The target was the TipAS antibiotic-recognition domain-containing protein from Bacillota.

Target sequence: MSNEEKFKGFRFKGNPYEQEAREKWGDQAVNKANANLKKLSADEKSDLADEMNGIYRELARIRHTAPDSTEAQDAIRKWYEYLNRHFGHYSPESFKGLGQMYVDDERFTKNIDKFGEGLAAFMAAAMAVFAERNS

Starting minibinder sequence: SEFDDLFAKIRAEFERILAEHPGNRRVRDLIEMAIGGFVTLGASDDEAQAVRDQEAVYEKPRAEIERVLA

The two are predicted to dock like this:
């Protein structure tokens, strides 16, 4: 199955929610919402990527520190704030759940550990401590 | 890029679901985790591999969202 077919399926193919939204709100309203989500310029996408890579490189540089240390917690807070600024309203609980995914699925672990071996485990532990302290 | 286009489509679908179910905290949490997973894969410098891996990072949240909303 191609990636394109899988993403068509991810739109909840056979799922009534998109069609129901178009029936309630009109095609124009749904199409406008989609256009707004895609309107980030190339410069804005590059700035987001640069900020994220900087956060990950800092975390990698300190990944051998205790996850509950002040230095680790200050750095992991930058990741929490980045996600909240750009991508959603993360709760401490959802942030902890995200960190657990990093170590539960090798695909996440391998991608994160390209910044430094053991970074995923360090992030998961630091994110769990952060979530506990900010619940 | 193909990853960026995929991510934009997925965010659009999640925003529509949130608009239809604004008080459902479990659905919001699942969507937040899924978006975070896509963002995390974007940290890799191998976007082609990130696109190939994305199926696994959204299938579980999607299935659980469908179960919660059933």
């Amino acid at each position: 199955m191609s990636n394109e077919e899988k993403f068509k399926g991810f739109r909840f193919k056979g799922n009534p929610y998109e069609q129901e939204a178009r029936e309630k709100w009109g095609d124009q309203a749904v199409n406008k919402a989609n256009a707004n989500l895609k309107k980030l310029s190339a410069d804005e996408k590059s700035d987001l990527a640069d900020e994220m890579n900087g956060i990950y490189r800092e975390l990698a540089r300190i990944r051998h520190t205790a996850p509950d240390s002040t230095e680790a917690q200050d750095a992991i807070r930058k990741w929490y704030e980045y996600l909240n600024r750009h991508f959603g309203h993360y709760s401490p609980e959802s942030f902890k759940g995200l960190g657990q995914m990093y170590v539960d699925d090798e695909r996440f672990t391998k991608n994160i550990d390209k910044f430094g071996e053991g970074l995923a485990a360090f992030m998961a532990a630091a994110m769990a401590v952060f979530a506990e302290r900010n619940s | 890029s193909e990853f960026d286009d995929l991510f934009a489509k997925i965010r659009a679908e999640f925003e529509r679901i949130l608009a239809e179910h604004p008080g459902n905290r479990r659905v919001r949490d699942l969507i937040e985790m899924a978006i975070g997973g896509f963002v995390t894969l974007g940290a890799s410098d191998d976007e082609a591999q990130a696109v190939r891996d994305q199926e696994a990072v959204y299938e579980k949240p999607r299935a659980e969202i469908e179960r919660v909303l059933a």

All structures and binding effects described here, however plausible, were computed rather than measured.

## Design 1: I10M

The edit I10M replaced an isoleucine in binder helix 1 that had no consistent contact with the target. In predicted binding, the mutant looked much like the starting design, which remained the current lead. The binder settled in a different position, but the methionine found no lasting partner either. Exchanging one aliphatic side chain for another outside the main contact surface probably changed little.

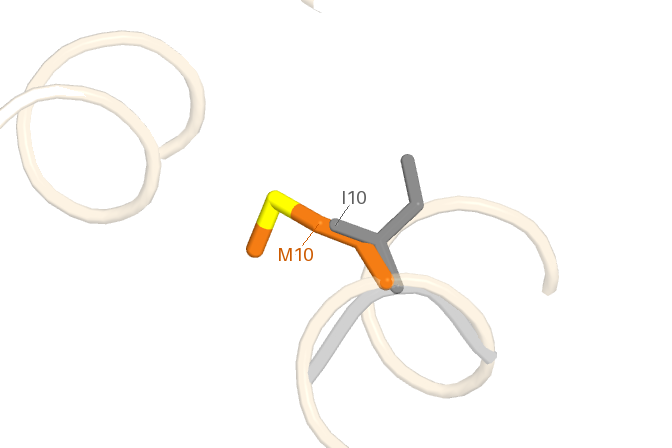
Close-up of I10M with the earlier binder overlaid on the new pose, the old side chain in gray and the new in orange; target residues, blue in close-ups, are too distant to appear here. Only one of the repeated predictions is pictured each time, with dashes for its possible hydrogen bonds; only those that persist from model to model count as bonds in the text.

## Design 2: D29V and Q54I

D29V replaced a helix 2 aspartate that lay near the similarly charged target E93, and Q54I replaced a helix 3 glutamine with no stable target contact. The variant's predicted engagement with the target intensified, and it became the current lead, carrying both edits forward.

Binder V29 rested against target E93 and S94, while I54 stayed out of regular contact. The repositioned binder also formed salt bridges from its R25 to target E93 and from its D4 to target K45. Removing a carboxylate beside E93 plausibly relieved repulsion and helped the arginine pair there, but neither edit was tried alone, so the gain could not be assigned to either.

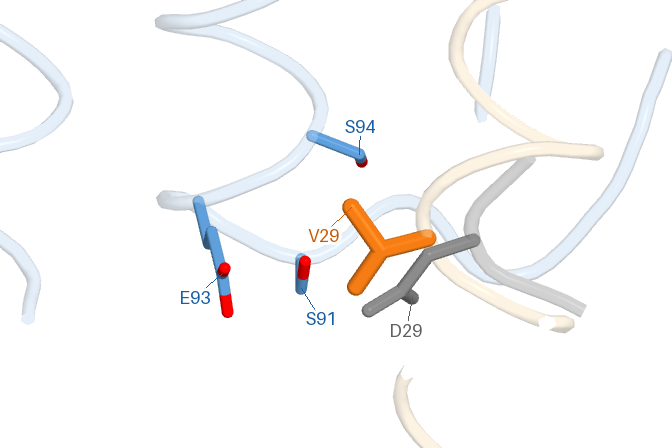
The D29V edit with target S91, E93 and S94.

## Design 3: E66D

E66D shortened an acidic side chain in binder helix 3 that had no persistent partner on the target. When introduced into the current lead, it had no appreciable effect on predicted binding and was not retained. D66 likewise made no lasting contact, although the binder's placement changed. Because the charge was preserved, the target probably encountered much the same surface.

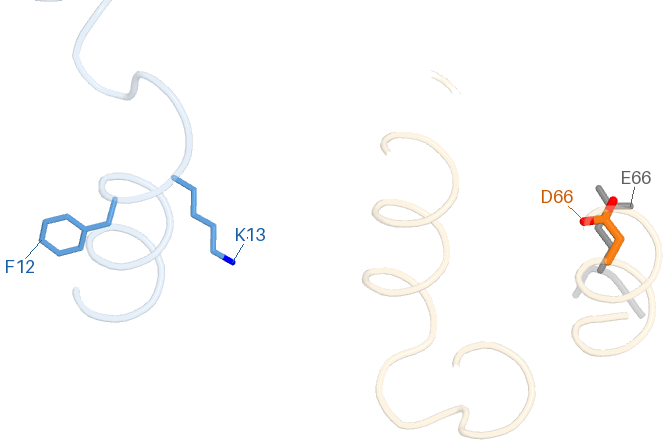
The E66D edit with target F12 and K13.

## Design 4: A8L

A8L enlarged a helix 1 alanine that only grazed target L37 and K38. With A8L in place, the target was predicted to be engaged about as well as by the current lead, and alanine was kept. The leucine lay against target K38 in a rearranged complex. A lysine's hydrocarbon stem can support such packing, but contact with so flexible a side chain may have been worth little.

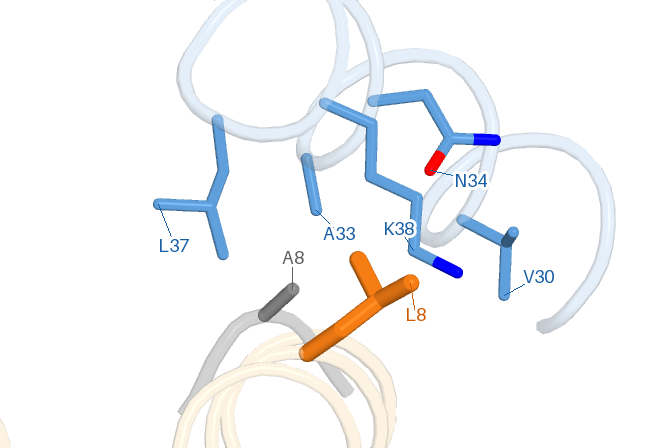
The A8L edit with target V30, A33, N34, L37 and K38.

## Design 5: E20P

E20P substituted proline for a glutamate at the end of binder helix 1 that rested on target Y17. Its effect was to lower predicted affinity relative to the current lead, and it was discarded.

P20 only brushed target W25. As the binder moved, its A19 met target W25 and its D46 paired with target K114, while the salt bridge from binder D4 to target K45 disappeared. Proline lacks an amide hydrogen and restricts the backbone, so it may have distorted the helix end as well as giving up the tyrosine contact.

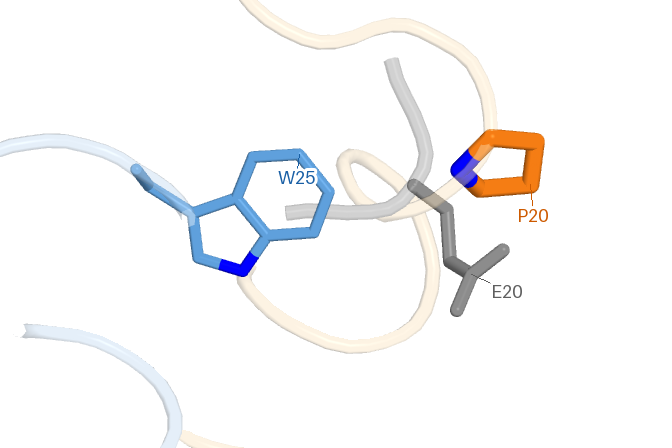
The E20P edit with target W25, the earlier binder overlaid on the new pose.

## Design 6: A43I

A43I placed a larger, branched side chain at the end of binder helix 2, where alanine had contacted target M52 and F115. The mutant looked like an improvement in predicted binding and became the current lead.

I43 kept both partners and also reached target Y56, N111 and I112, suggesting that it filled a largely hydrophobic pocket that alanine had left partly empty. The accompanying movement gave binder E32 a hydrogen bond to target S91. It also cost binder G36 its backbone hydrogen bond to target Y90 and separated binder V39 from target M52.

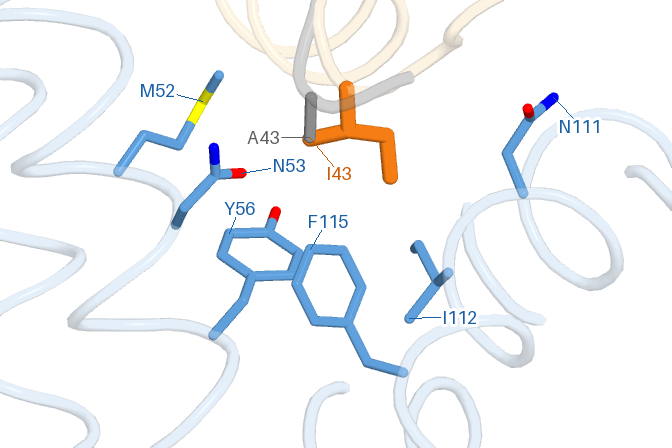
The A43I edit with target M52, Y56, N111, I112 and F115.

## Design 7: I54R

I54R put a long, charged side chain in place of a helix 3 isoleucine that had no regular contact with the target. The variant's modelled engagement weakened relative to the current lead, so isoleucine stayed.

R54 found no stable partner either, but the binder sat differently. Its E32 lost hydrogen bonding to target S91, and its I43 left target N111. Binder L41 met N111 instead, and binder G36 regained its bond to target Y90. The effect was probably indirect, perhaps because arginine suited the packing between the binder's helices less well.

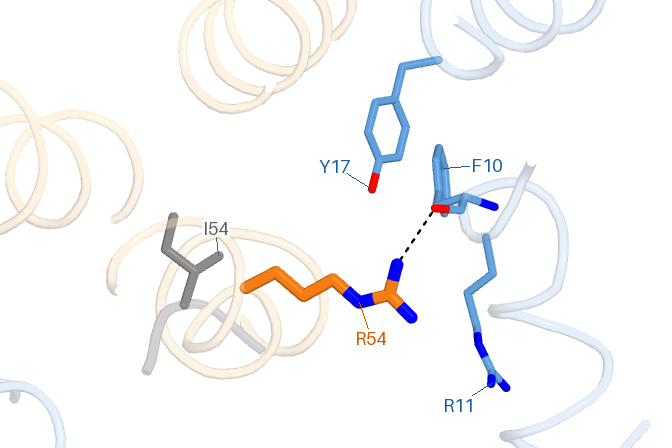
The I54R edit with target F10, R11 and Y17.

## Design 8: I10F

I10F introduced an aromatic ring in binder helix 1, where isoleucine now made glancing contact with target F10. When introduced into this binder, the edit improved predicted binding, and the variant became the current lead.

The new phenylalanine had no consistent target contact, so direct packing did not explain the gain. In the adjusted complex, binder G36 recovered its backbone hydrogen bond to target Y90, and binder D53 formed a hydrogen bond to target N111. The rigid ring may have altered the binder's internal packing in a way that the flexible methionine of design 1 had not, although the two were tried in different backgrounds.

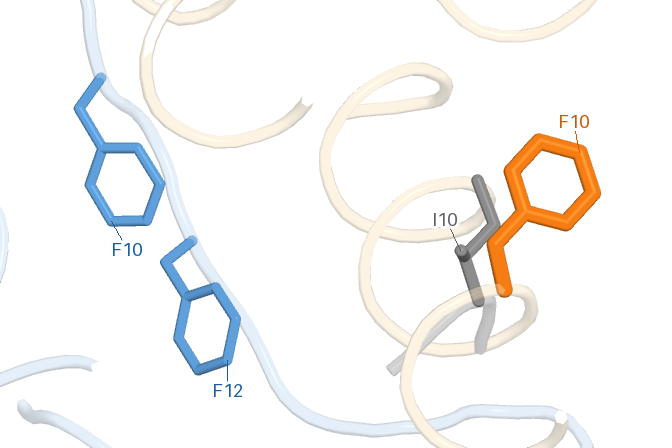
The binder's I10F edit with target F10 and F12.

## Design 9: L41V

L41V shortened a helix 2 leucine that lay against target F108. With L41V in place, the target was predicted to be engaged far less well than by the current lead, and the edit was rejected.

V41 still contacted F108, and the displaced binder even added a contact between its V39 and target M52, so the contacts alone did not account for the large loss. Valine has a shorter reach than leucine and is less favorable in helices. It may have covered the aromatic ring less closely or destabilized helix 2.

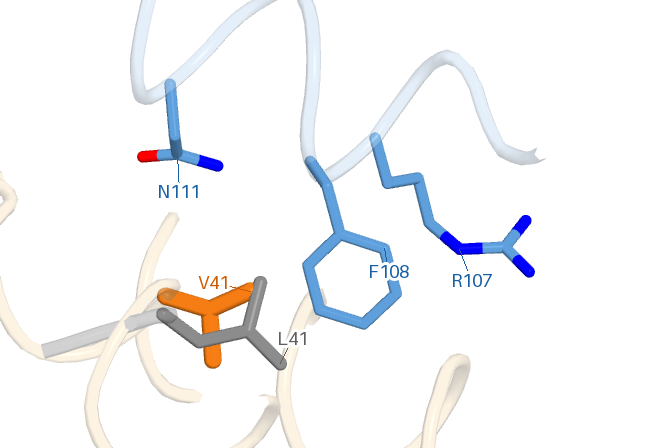
The L41V edit with target R107, F108 and N111.

## Design 10: V57H

V57H put a polar ring in binder helix 3, where valine had rested on target R107 and F108. The result was a drop in computed affinity, and the current lead was unchanged.

H57 contacted target M101 and F108 but not R107. Binder M33 lost its contact with M101, and binder I43 lost target N111 and I112, although binder V39 gained target M52. The bulkier, more polar histidine may have matched this hydrophobic patch poorly and competed with M33 for space.

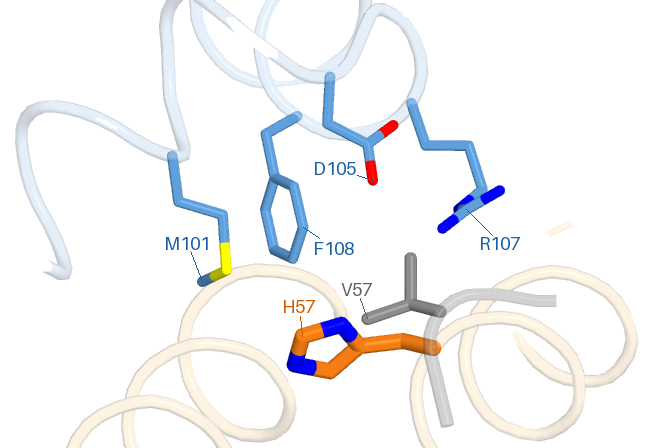
The V57H edit with target M101, D105, R107 and F108.

## Design 11: D45Q

D45Q removed a negative charge from the loop after binder helix 2, where aspartate had only skimmed target K6, F7 and K114. The mutant looked no better or worse than the current lead in predicted binding and was not carried forward. The binder moved, and Q45 held no lasting target contact. The aspartate's loose association with the lysines had probably contributed little in this background.

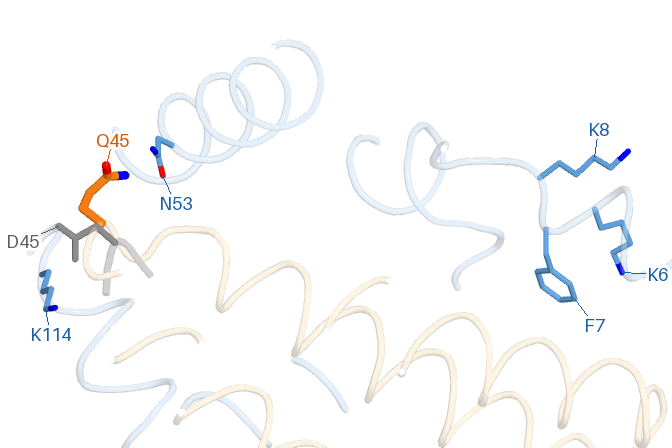
The D45Q edit with target K6, F7, K8, N53 and K114.

## Design 12: D4E

D4E lengthened a helix 1 aspartate that, in the current lead, lay against target R11 and hydrogen-bonded to the backbone of target F12. The variant's predicted engagement remained steady, and the edit was not adopted.

E4 formed a salt bridge with target K45 instead. Binder D5 paired with target K38 and binder F7 met target L37, whereas binder I43 lost target Y56 and binder D53 lost its hydrogen bond to target N111. The gains along helix 1 apparently balanced the losses.

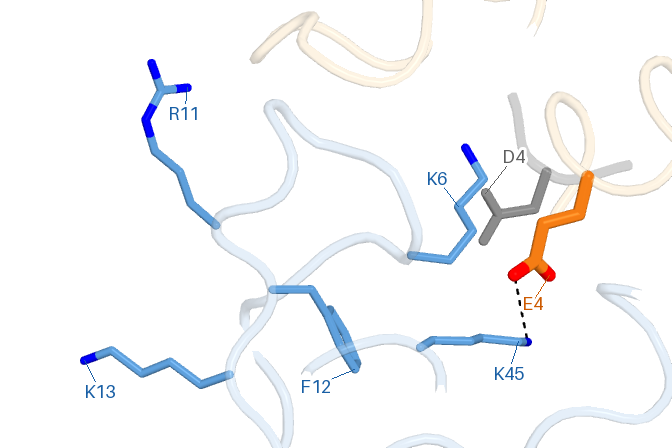
The D4E edit with target K6, R11, F12, K13 and K45.

## Design 13: D4E and I43F

This design combined D4E with I43F. Binder D4 had contacted target R11 and the F12 backbone, while binder I43 had sat among target M52, Y56, N111, I112 and F115. When introduced together into the current lead, the edits impaired predicted binding, and neither was kept.

In the rearranged complex, F43 retained only M52 of those partners and lay against target L48 and A49. Binder E4, D5 and F7 made the new contacts seen in design 12, and binder R11 hydrogen-bonded to the backbone of target A35, while binder D53 again lost target N111. Since D4E alone had been roughly neutral, I43F was the likelier cause, perhaps because its flat ring could not fit where isoleucine had.

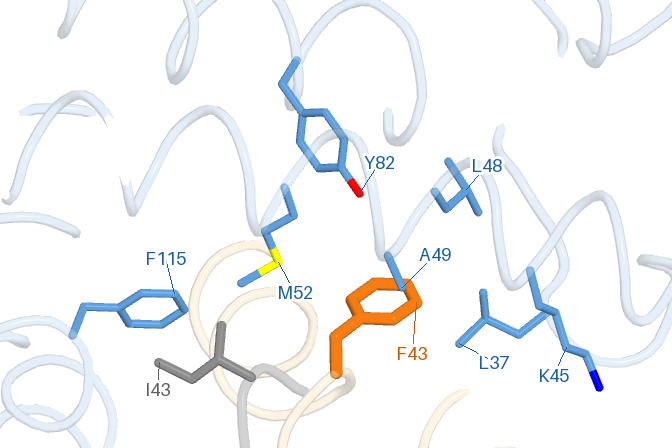
The I43F edit with target residues including L48, A49, M52 and F115.

## Design 14: I43W

I43W alone replaced the same helix 2 isoleucine, which contacted target M52, Y56, N111, I112 and F115. With tryptophan in place, the target was engaged less well in the model than by the current lead, and isoleucine was retained.

W43 touched only M52 and F115, as alanine once had. The binder also changed position and lost the hydrogen bond from its D53 to target N111. Together, the variants at this position suggested a pocket that alanine underfilled and that aromatic rings were too bulky to enter fully.

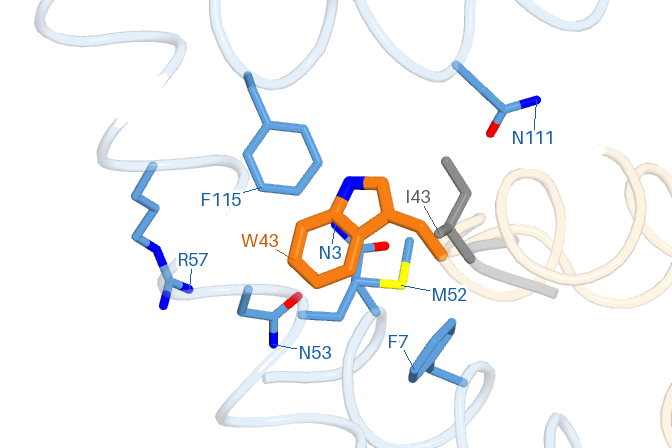
The I43W edit with target residues including M52, N53, N111 and F115.

## Design 15: E15D

E15D shortened a helix 1 glutamate with no enduring target contact. The edit lowered predicted affinity relative to the current lead and was dropped.

D15 also lacked a regular partner, leaving no local explanation. Elsewhere, binder G36 lost its backbone bond to target Y90, and binder I43 and D53 both lost target N111, although binder V39 gained target M52. Aspartate favors helices less than glutamate does, so a less stable helix 1 may have affected the interface indirectly.

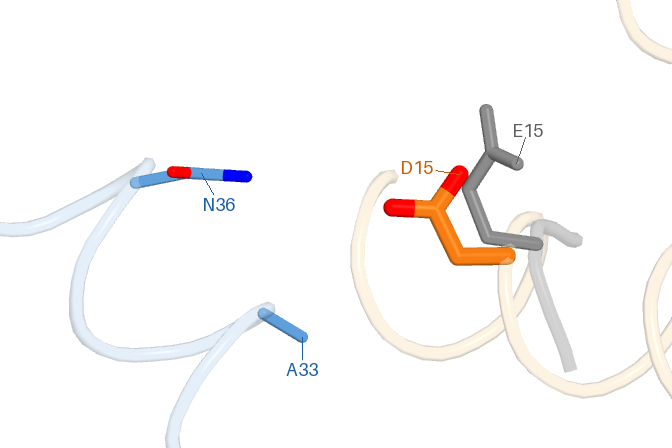
The E15D edit with target A33 and N36.

## Design 16: P61K

P61K replaced a proline within binder helix 3 that made no sustained contact with the target. The mutant looked like a step forward in predicted binding and became the current lead.

K61 lay against target M101, presumably through its hydrocarbon stem, and binder V39 met target M52. The gain came although binder E32 lost a hydrogen bond to target S91 and binder K60 approached the similarly charged target R107. Both the added packing and the removal of a helix-disrupting proline could have contributed.

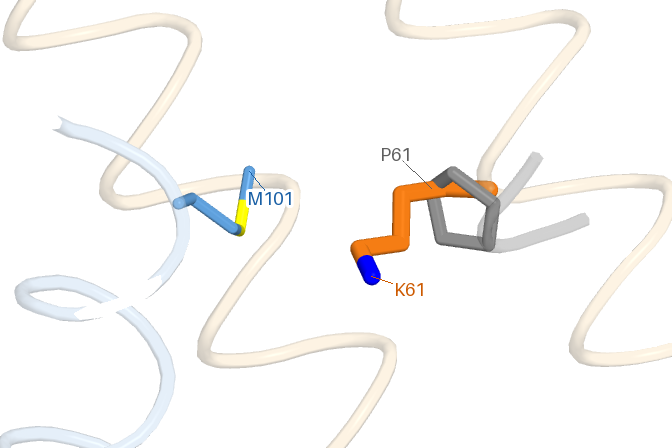
The P61K edit with target M101.

## Final design

Design 16 was the best overall. It carried I10F, D29V, A43I, Q54I and P61K, was predicted to bind far better than the starting design, and had a confidently modelled interface.

Final sequence: SEFDDLFAKFRAEFERILAEHPGNRRVRVLIEMAIGGFVTLGISDDEAQAVRDIEAVYEKKRAEIERVLA

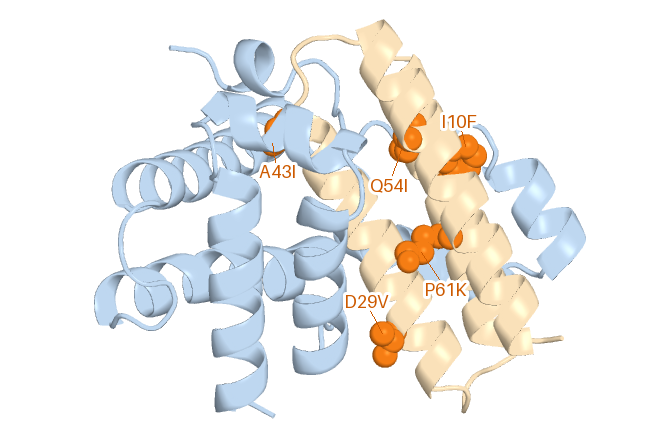
The final complex, with the target in pale blue, the binder in pale orange and side chains that differ from the start as orange spheres.

## What the predictions favored

The predictions favored an interface carried by the largely hydrophobic face of binder helix 2. Position 43 did best with a medium-sized, branched aliphatic side chain, isoleucine, among target M52, Y56, N111, I112 and F115. Position 41 strongly preferred leucine to valine against target F108, and position 57 in helix 3 preferred valine to histidine against the same ring. Binder M33, V39 and T40 extended this surface but were never varied.

Polar contacts accompanied the packing, including backbone hydrogen bonds from binder E32 and G36 to target Y90, and hydrogen bonds from binder T40 to target Y102 and from binder D53 to target N111. Beside target E93, the favored design had an uncharged residue at position 29 and a salt-bridging arginine at 25, although their separate contributions were not established. Phenylalanine at 10, isoleucine at 54 and lysine at 61 possibly helped by supporting the binder's fold, with the lysine also reaching target M101.

The predictions argued against aromatic bulk at binder position 43, shortening at 41, histidine at 57, arginine at 54, aspartate at 15 and proline at 20 or 61, and more tentatively against a negative charge facing target E93.